# Side-chain swaps in a nanobody against a bacterial polymer-forming cytoskeletal protein

The target is a polymer-forming cytoskeletal protein from bacteria.

Target sequence: MSMSPEEKKPVTETSLTKALSRLGQNLIIDGTISGSDDLELAGNFSGKIDLPLHDLSIQKTARVKAEIKAKNVFIHGELDGKLQAERVVIGETGRFSGELIASKVSIQNGARFKGQIKISKDYQP

Starting nanobody, numbered sequentially along the chain: QVQLQESGGGLVQAGGSLRLSCTTSGFTAHILIMSWFRQAPGEEREFVGAINVKGGSTYYADSVKGRFTISRDNAKNTFYLQMNSLKTEDTAVYYCAAAFMFSDNLDDEDEYDYWGQGTQVTVSS

Structure prediction before any mutation:
């Protein structure tokens, strides 16, 4: 039996499979989310979300009341609270109420916004 | 996060054709614009072309119009650059890029949020 000289493989190929968590529309969660995954949130959430190097998508079915820090945030559902991000997109079904601090904000046709927007290039993860 | 990986580069004779692929993974549902850029040794990175993901509209740099075609296969999360009638001045590292905010400045690399690692294209005379 002979061993193949090609058994050595680069480790880098696994980096393309990271790192998305999904929380479904039937969940009701009160608490703190932190970590190093991107997150799709479709359920009811109350509390704090701290994903400063990662992206957050608030899905159309979601109802969220939270203080949020994330890198890029996409809002297709309801968000009430404080949002600090580098970039924010409020989609055509999105509803935001509260305070929003970001370097860039896109509000798509049909989106609803109530509250304060502060444009700041000082996003600190 | 969105991860982008280019492939399909190589050596080709002038007048030949080559097709580059860009495979996307991660938070791909929010991508609005996919583009190709290229960088020859000692040069600044330059815009090649872009596609609006929703409408399929394409845009090209003058230097490649009529020779290059951008397309997408939604089923495979794959984005293509078909390069025909290749010239030696097309020799470069080719990069794919993605943006989740629309911009009137599609040729400005600062408008893109995610980048691939690049694939080398060499056109010999």
């Amino acid at each position: 039996m002979s061993m193949s000289p090609e058994e050595k493989k680069p480790v880098t190929e696994t980096s393309l499979t990271k790192a998305l968590s999904r929380l479904g529309q039937n969940l009701i969660i009160d608490g703190t989310i932190s970590g190093s995954d991107d997150l799709e949130l479709a359920g009811n959430f109350s509390g704090k979300i701290d994903l400063p190097l990662h992206d957050l998508s608030i899905q159309k079915t979601a109802r969220v009341k939270a203080e949020i820090k994330a890198k890029n945030v996409f809002i297709h559902g309801e968000l009430d609270g404080k949002l600090q991000a580098e970039r924010v997109v409020i989609g055509e079904t999105g509803r935001f109420s509260g305070e929003l601090i970001a370097s860039k904000v896109s509000i798509q046709n049909g989106a609803r916004f109530k509250g304060q927007i502060k444009i700041s290039k000082d996003y600190q993860p | 996060q969105v991860q982008l990986q280019e492939s399909g580069g190589g050596l080709v004779q002038a007048g030949g054709s080559l097709r580059l692929s860009c495979t996307t993974s991660g938070f791909t549902a929010h991508i609005l614009i996919m583009s190709w850029f290229r960088q020859a040794p000692g040069e600044e990175r330059e815009f090649v072309g872009a596609i609006n993901v929703k409408g399929g509209s394409t845009y090209y740099a003058d230097s490649v119009k009529g020779r290059f075609t951008i397309s997408r296969d939604n089923a495979k999360n794959t984005f293509y650059l078909q390069m025909n009638s290749l010239k030696t001045e097309d020799t470069a590292v080719y990069y794919c890029a993605a943006a989740f905010m629309f911009s009137d400045n599609l040729d400005d690399e600062d408008e893109y949020d995610y980048w691939g690692q690049g694939t080398q294209v060499t056109v010999s005379s």

All structures and binding effects described here are computed, not measured.

## F27E

The first mutant changes the binder's Phe27, in CDR1, which rests against the target's Leu20, Asp38, Leu39, Glu40, Asp55, Leu56, Ser57 and Phe74. For binding to the target, F27E is predicted to be very harmful. No reliable binding geometry emerges, and the starting design remains the reference. Glutamate probably fails to cover the hydrophobic residues and is repelled by the acidic ones.

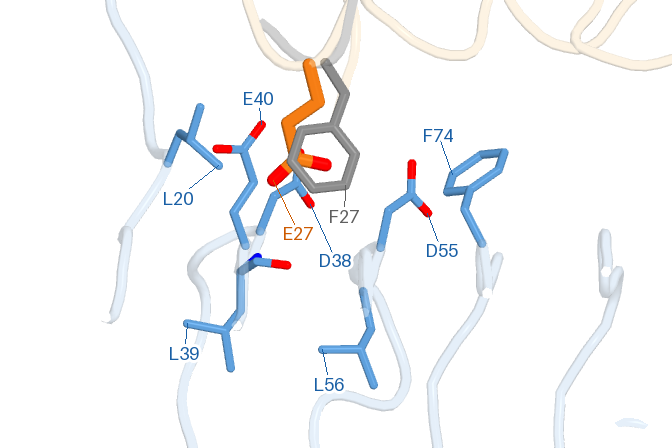
F27E overlaid on the reference pose, with the old side chain gray, the new one orange and target residues, including Leu20, Asp38 and Phe74, blue. In every panel, a dashed line is a polar contact in that particular model; a bond that most other predictions lack is treated as absent in the text.

## F27V/M101Y

Valine replaces Phe27, while tyrosine replaces the binder's Met101, a CDR3 residue lying against the target's Arg87, Val89, Lys104, Val105 and Ser106. The prediction flags F27V/M101Y as probably far looser than the reference. The nanobody cannot be placed with confidence, and this mutant alone cannot show which swap is responsible.

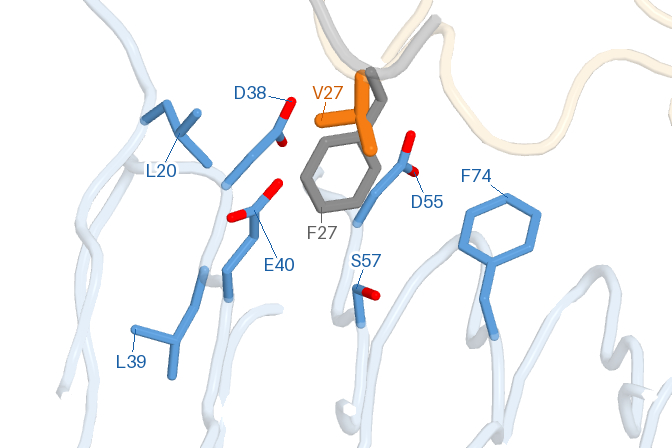
The F27V swap among target residues including Leu20, Leu39 and Phe74.

## F27V

Here valine replaces the binder's Phe27 on the target patch around Leu39 and Phe74, with Met101 unchanged. When F27V is applied, contact with the target is expected to weaken sharply. Again the complex is poorly defined, so this swap is enough to explain the previous result. Hydrophobicity alone seems insufficient: valine is probably too short to span the surface that the ring covers.

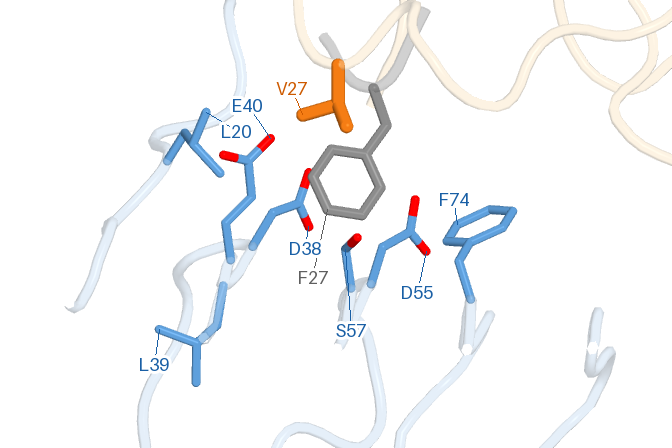
F27V beside target residues including Asp38, Glu40, Ser57 and Phe74.

## D113A

The binder's Asp113, in CDR3, forms a salt bridge with the target's Arg87, and this mutant trims it to alanine. For binding to the target, D113A is predicted to be beneficial, and it becomes the reference.

Ala113 sits against Arg87, and the binder's Asp110 gains a backbone hydrogen bond to that arginine, although its His30 loses a hydrogen bond to the target's Ser57. The salt bridge may have been worth less than the cost of stripping water from the aspartate.

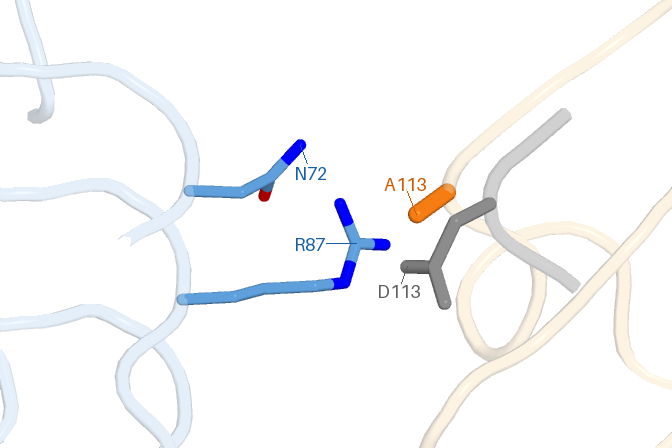
D113A with the target's Asn72 and Arg87.

## F100V/Y112R

Both swaps fall in CDR3, where Phe100 lies against the target's Asn72, Phe74, Arg87 and Val89, and Tyr112 only grazes Arg87. F100V/Y112R is flagged as probably much looser than the reference in the computed ranking. No dependable pose is found. Valine may cover too little surface, or the new arginine may repel Arg87, but the two effects cannot be separated.

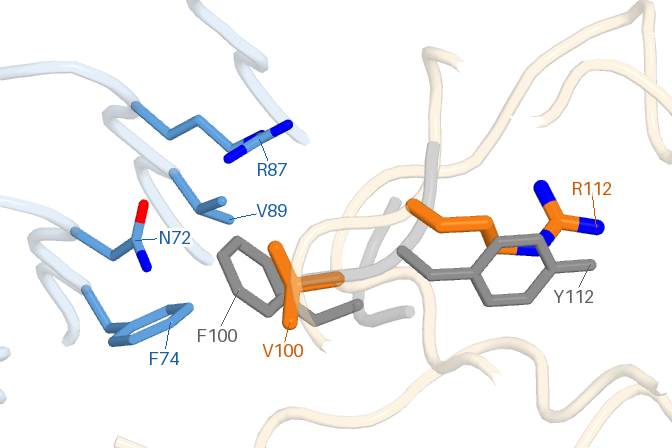
F100V/Y112R with the target's Asn72, Phe74, Arg87 and Val89.

## F100I/E111Y

Isoleucine now replaces Phe100 on that same patch, and tyrosine replaces the binder's Glu111, the CDR3 salt-bridge partner of the target's Lys104. When F100I/E111Y is applied, modelled contact with the target should strengthen. Both swaps join D113A in the reference.

Ile100 touches the same target residues as the phenylalanine did, so a ring is not essential there. Tyr111 lies against Lys104, plausibly along the hydrocarbon part of its side chain. Either swap, or both, could supply the gain.

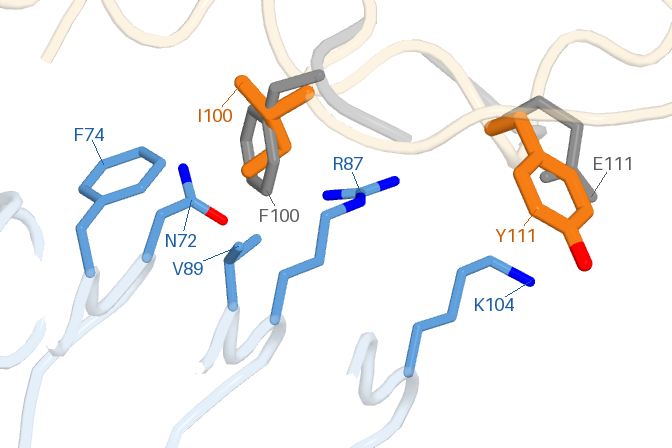
F100I/E111Y with target residues including Phe74, Val89 and Lys104.

## Y111G/Y114K

This mutant replaces two CDR3 tyrosines: Tyr111, which leans on the target's Lys104, and Tyr114, which hydrogen-bonds to the target's Asp55 and Asn72. For binding, the pair is predicted to be severely harmful. The binder has no convincing placement. Although lysine could in principle pair with Asp55, that apparently cannot make up for removing two rings, and glycine may also loosen the loop.

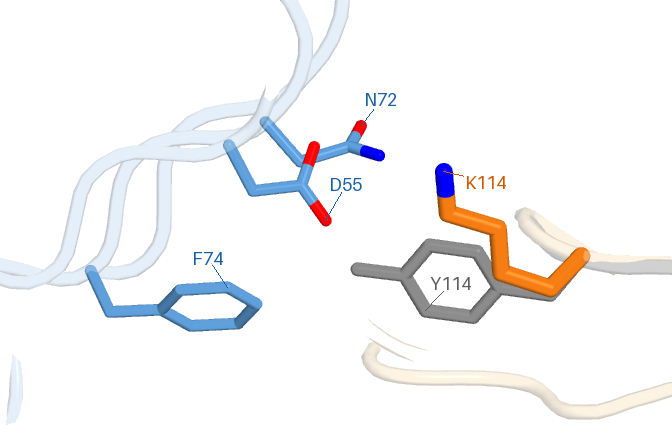
Y114K overlaid on the reference pose, with the target's Asp55, Asn72 and Phe74.

## G26R/D110Y

The binder's Gly26, in CDR1, has no consistent target contact, while its Asp110, in CDR3, makes the backbone hydrogen bond to the target's Arg87. The prediction marks G26R/D110Y as probably far looser than the reference. The pose is too uncertain for contacts to explain why. Arginine might distort the backbone next to Phe27, or tyrosine might disturb CDR3.

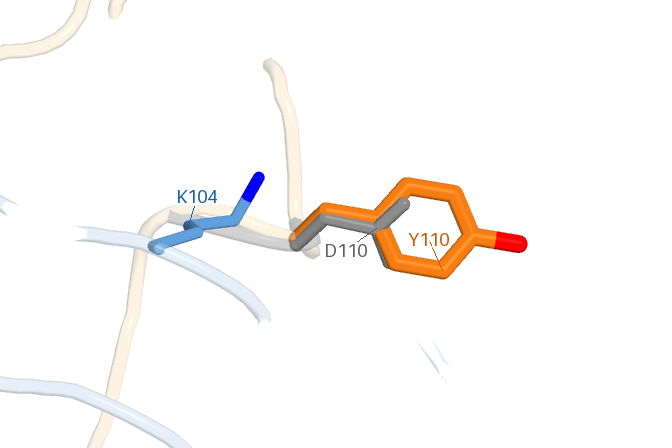
D110Y overlaid on the reference pose, with the target's Lys104.

## M101F/Y111E

The binder's Met101, which spans the target strands carrying Arg87 and Lys104, becomes phenylalanine, and its Tyr111, beside Lys104, returns to glutamate. With M101F/Y111E applied, contact with the target is expected to weaken greatly.

Phe101 keeps methionine's partners and Glu111 restores the salt bridge to Lys104, while the binder's framework residue Gln1 loses a backbone hydrogen bond to the target's Asp55. These changes hardly explain so large a drop. A rigid ring may fit less well than flexible methionine.

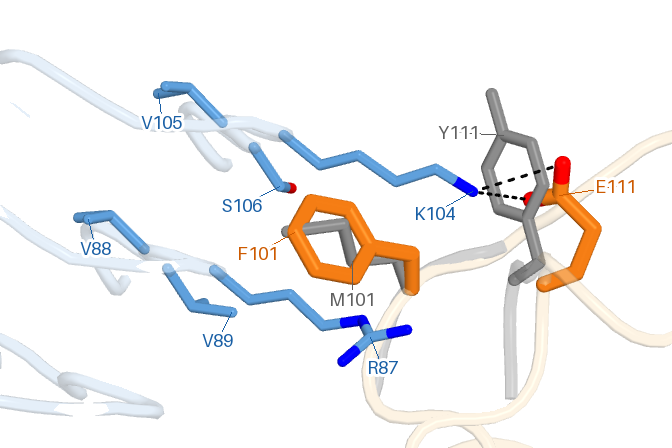
M101F/Y111E with target residues including Arg87, Val89, Lys104 and Ser106.

## Y111D

This time only the binder's Tyr111, resting on the target's Lys104, is changed, to aspartate. For binding to the target, Y111D is predicted to be inconsequential, and the reference keeps its tyrosine. Asp111 makes a salt bridge with Lys104, so charge pairing and aromatic packing appear roughly interchangeable here. That hints, without proving it, that M101F was the costlier swap in the previous mutant.

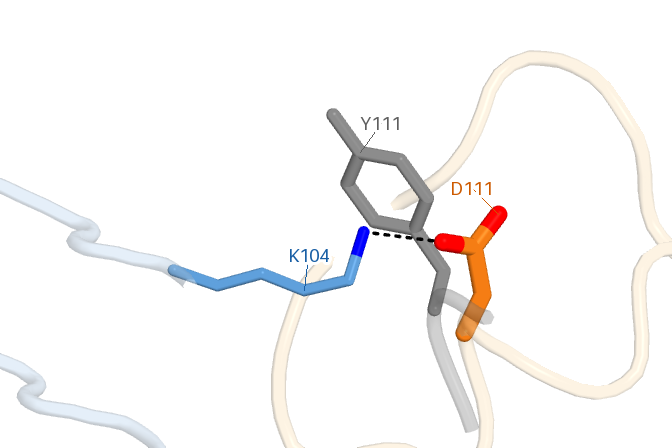
Y111D with the target's Lys104.

## M101Y/Y111Q

Tyrosine takes the place of the binder's Met101, and glutamine that of its Tyr111, changing two neighbours of the target's Lys104. M101Y/Y111Q is computed to be probably looser than the reference.

Tyr101 reaches only Lys104 and Ser106, giving up Arg87, Val89 and Val105, and Gln111 makes no lasting contact. The binder's Tyr112 gains a backbone hydrogen bond to Arg87, but Gln1 loses its bond to the target's Asp55, and Phe27 loses touch with Asp55 and Phe74. A poor fit in CDR3 may shift the whole nanobody.

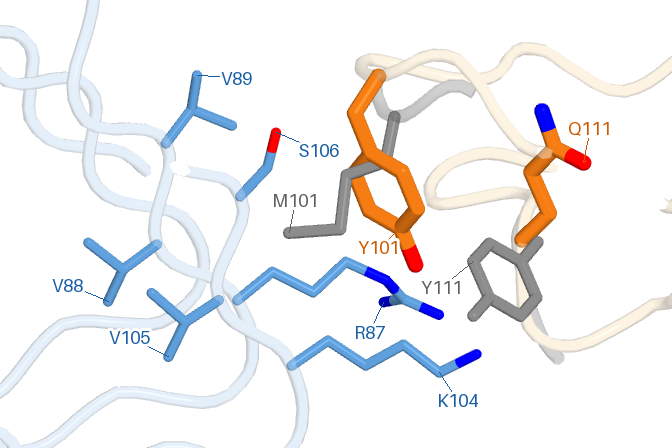
M101Y/Y111Q with target residues including Val89, Lys104 and Ser106.

## D110G

This swap removes the side chain of the binder's Asp110, whose link to the target's Arg87 is a backbone hydrogen bond. When D110G is applied, predicted contact with the target should weaken. Gly110 keeps that bond and the binder's Tyr112 adds another, while Gln1 loses its bond to the target's Asp55. The contacts offer no clear explanation, though aspartate may help hold the loop in shape.

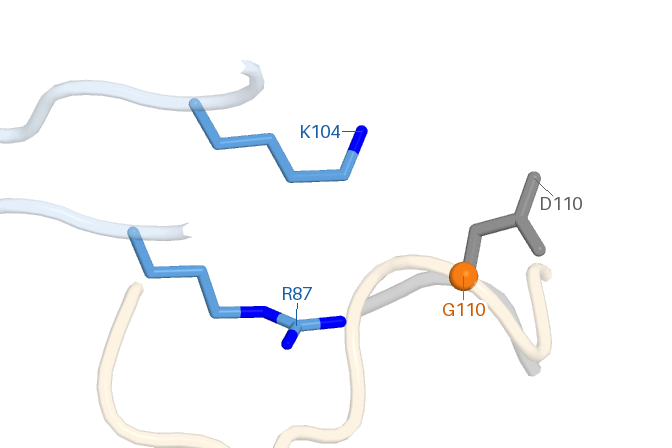
D110G with the target's Arg87 and Lys104.

## M101E

The binder's Met101, lying over the target's Val89 and Val105 between Arg87 and Lys104, becomes glutamate. For binding to the target, M101E is predicted to be highly damaging.

Glu101 forms a salt bridge with Arg87 and touches Ser106, but leaves both valines and Lys104. The binder's Tyr112 gains a backbone hydrogen bond to Arg87, and Phe27 loses the target's Phe74. Despite its positive neighbours, this spot seems to need nonpolar coverage more than a complementary charge.

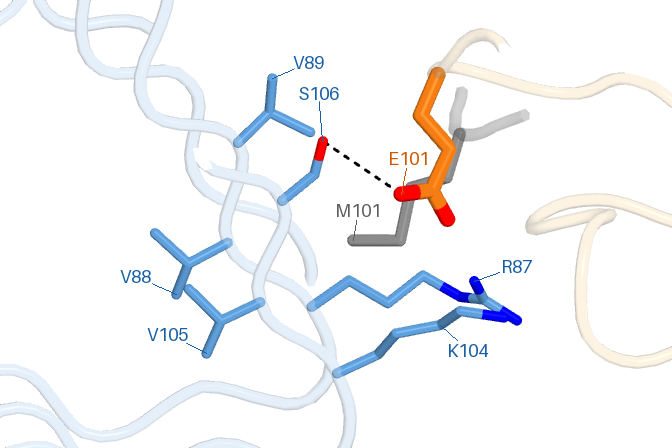
M101E with target residues including Arg87, Val89, Val105 and Ser106.

## A99E/I100F

In CDR3, Ala99 has no stable target contact and becomes glutamate, while Ile100, against the target's Asn72, Phe74, Arg87 and Val89, returns to phenylalanine. The prediction flags A99E/I100F as probably tighter than the reference, and both swaps are kept.

Glu99 lies against Arg87 and forms a salt bridge with it, while Phe100 touches just Asn72 and Phe74. The backbone hydrogen bond to Arg87 passes from the binder's Asp110 to Tyr111. Position 99 may offer a way to pair with the arginine while preserving Met101, although neither swap is tested alone.

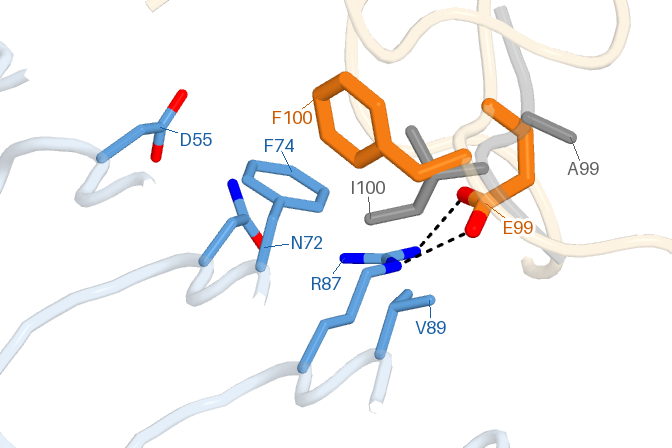
A99E/I100F with target residues including Asn72, Phe74 and Arg87.

## D110W/A113Y

The binder's Asp110 now only brushes the target's Arg87 and Lys104, and its Ala113 sits against Arg87. This mutant makes both aromatic. When D110W/A113Y is applied, contact with the target is expected to weaken drastically, so the reference stands. No trustworthy complex emerges. One or both rings may crowd the loop around Arg87.

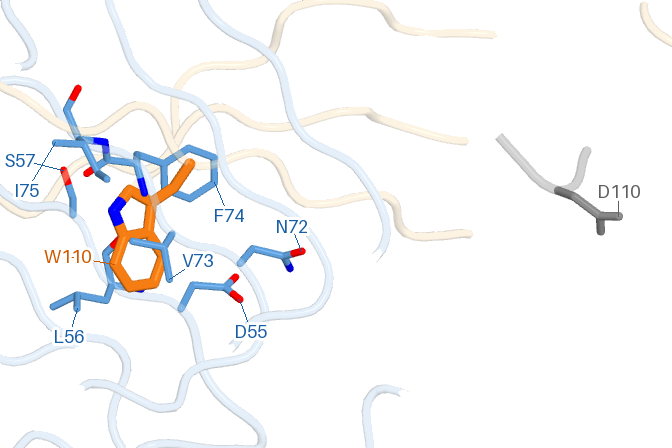
D110W overlaid on the reference pose, with target residues including Asp55, Asn72 and Phe74.

## The final design and what the target favors

The best design is the A99E/I100F mutant, which is predicted to bind far better than the start, with moderate confidence in its modelled interface. Because Phe100 is restored, its net changes are A99E/E111Y/D113A.

Final sequence: QVQLQESGGGLVQAGGSLRLSCTTSGFTAHILIMSWFRQAPGEEREFVGAINVKGGSTYYADSVKGRFTISRDNAKNTFYLQMNSLKTEDTAVYYCAAEFMFSDNLDDEDYYAYWGQGTQVTVSS

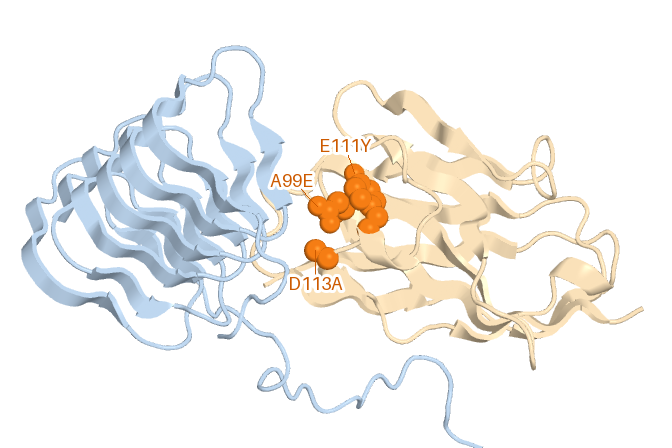
The final complex, with the target pale blue, the binder pale orange and side chains that differ from the start as orange spheres.

The predictions favor two hydrophobic anchors on the binder. Position 27 prefers phenylalanine, spread across the target's Leu20, Leu56 and Phe74, to valine or glutamate. Position 101 prefers flexible methionine over the target's Val89 and Val105: glutamate fares poorly, as do the double mutants with a ring there. Beside it, position 100 accepts phenylalanine or isoleucine.

Around the target's Arg87, the favored arrangement is glutamate at binder position 99, a small neutral residue at 113 and aspartate retained at 110. Position 111 tolerates tyrosine or aspartate near the target's Lys104. The binder's Gln1, His30 and Tyr114 supply hydrogen bonds, though their individual worth is untested.

The predictions argue against shrinking the ring at 27 or charging either anchor, and suggest caution with glycine in CDR3 or bulky rings at 110 and 113. A salt bridge is no guarantee of tighter predicted binding, especially when it displaces nonpolar packing.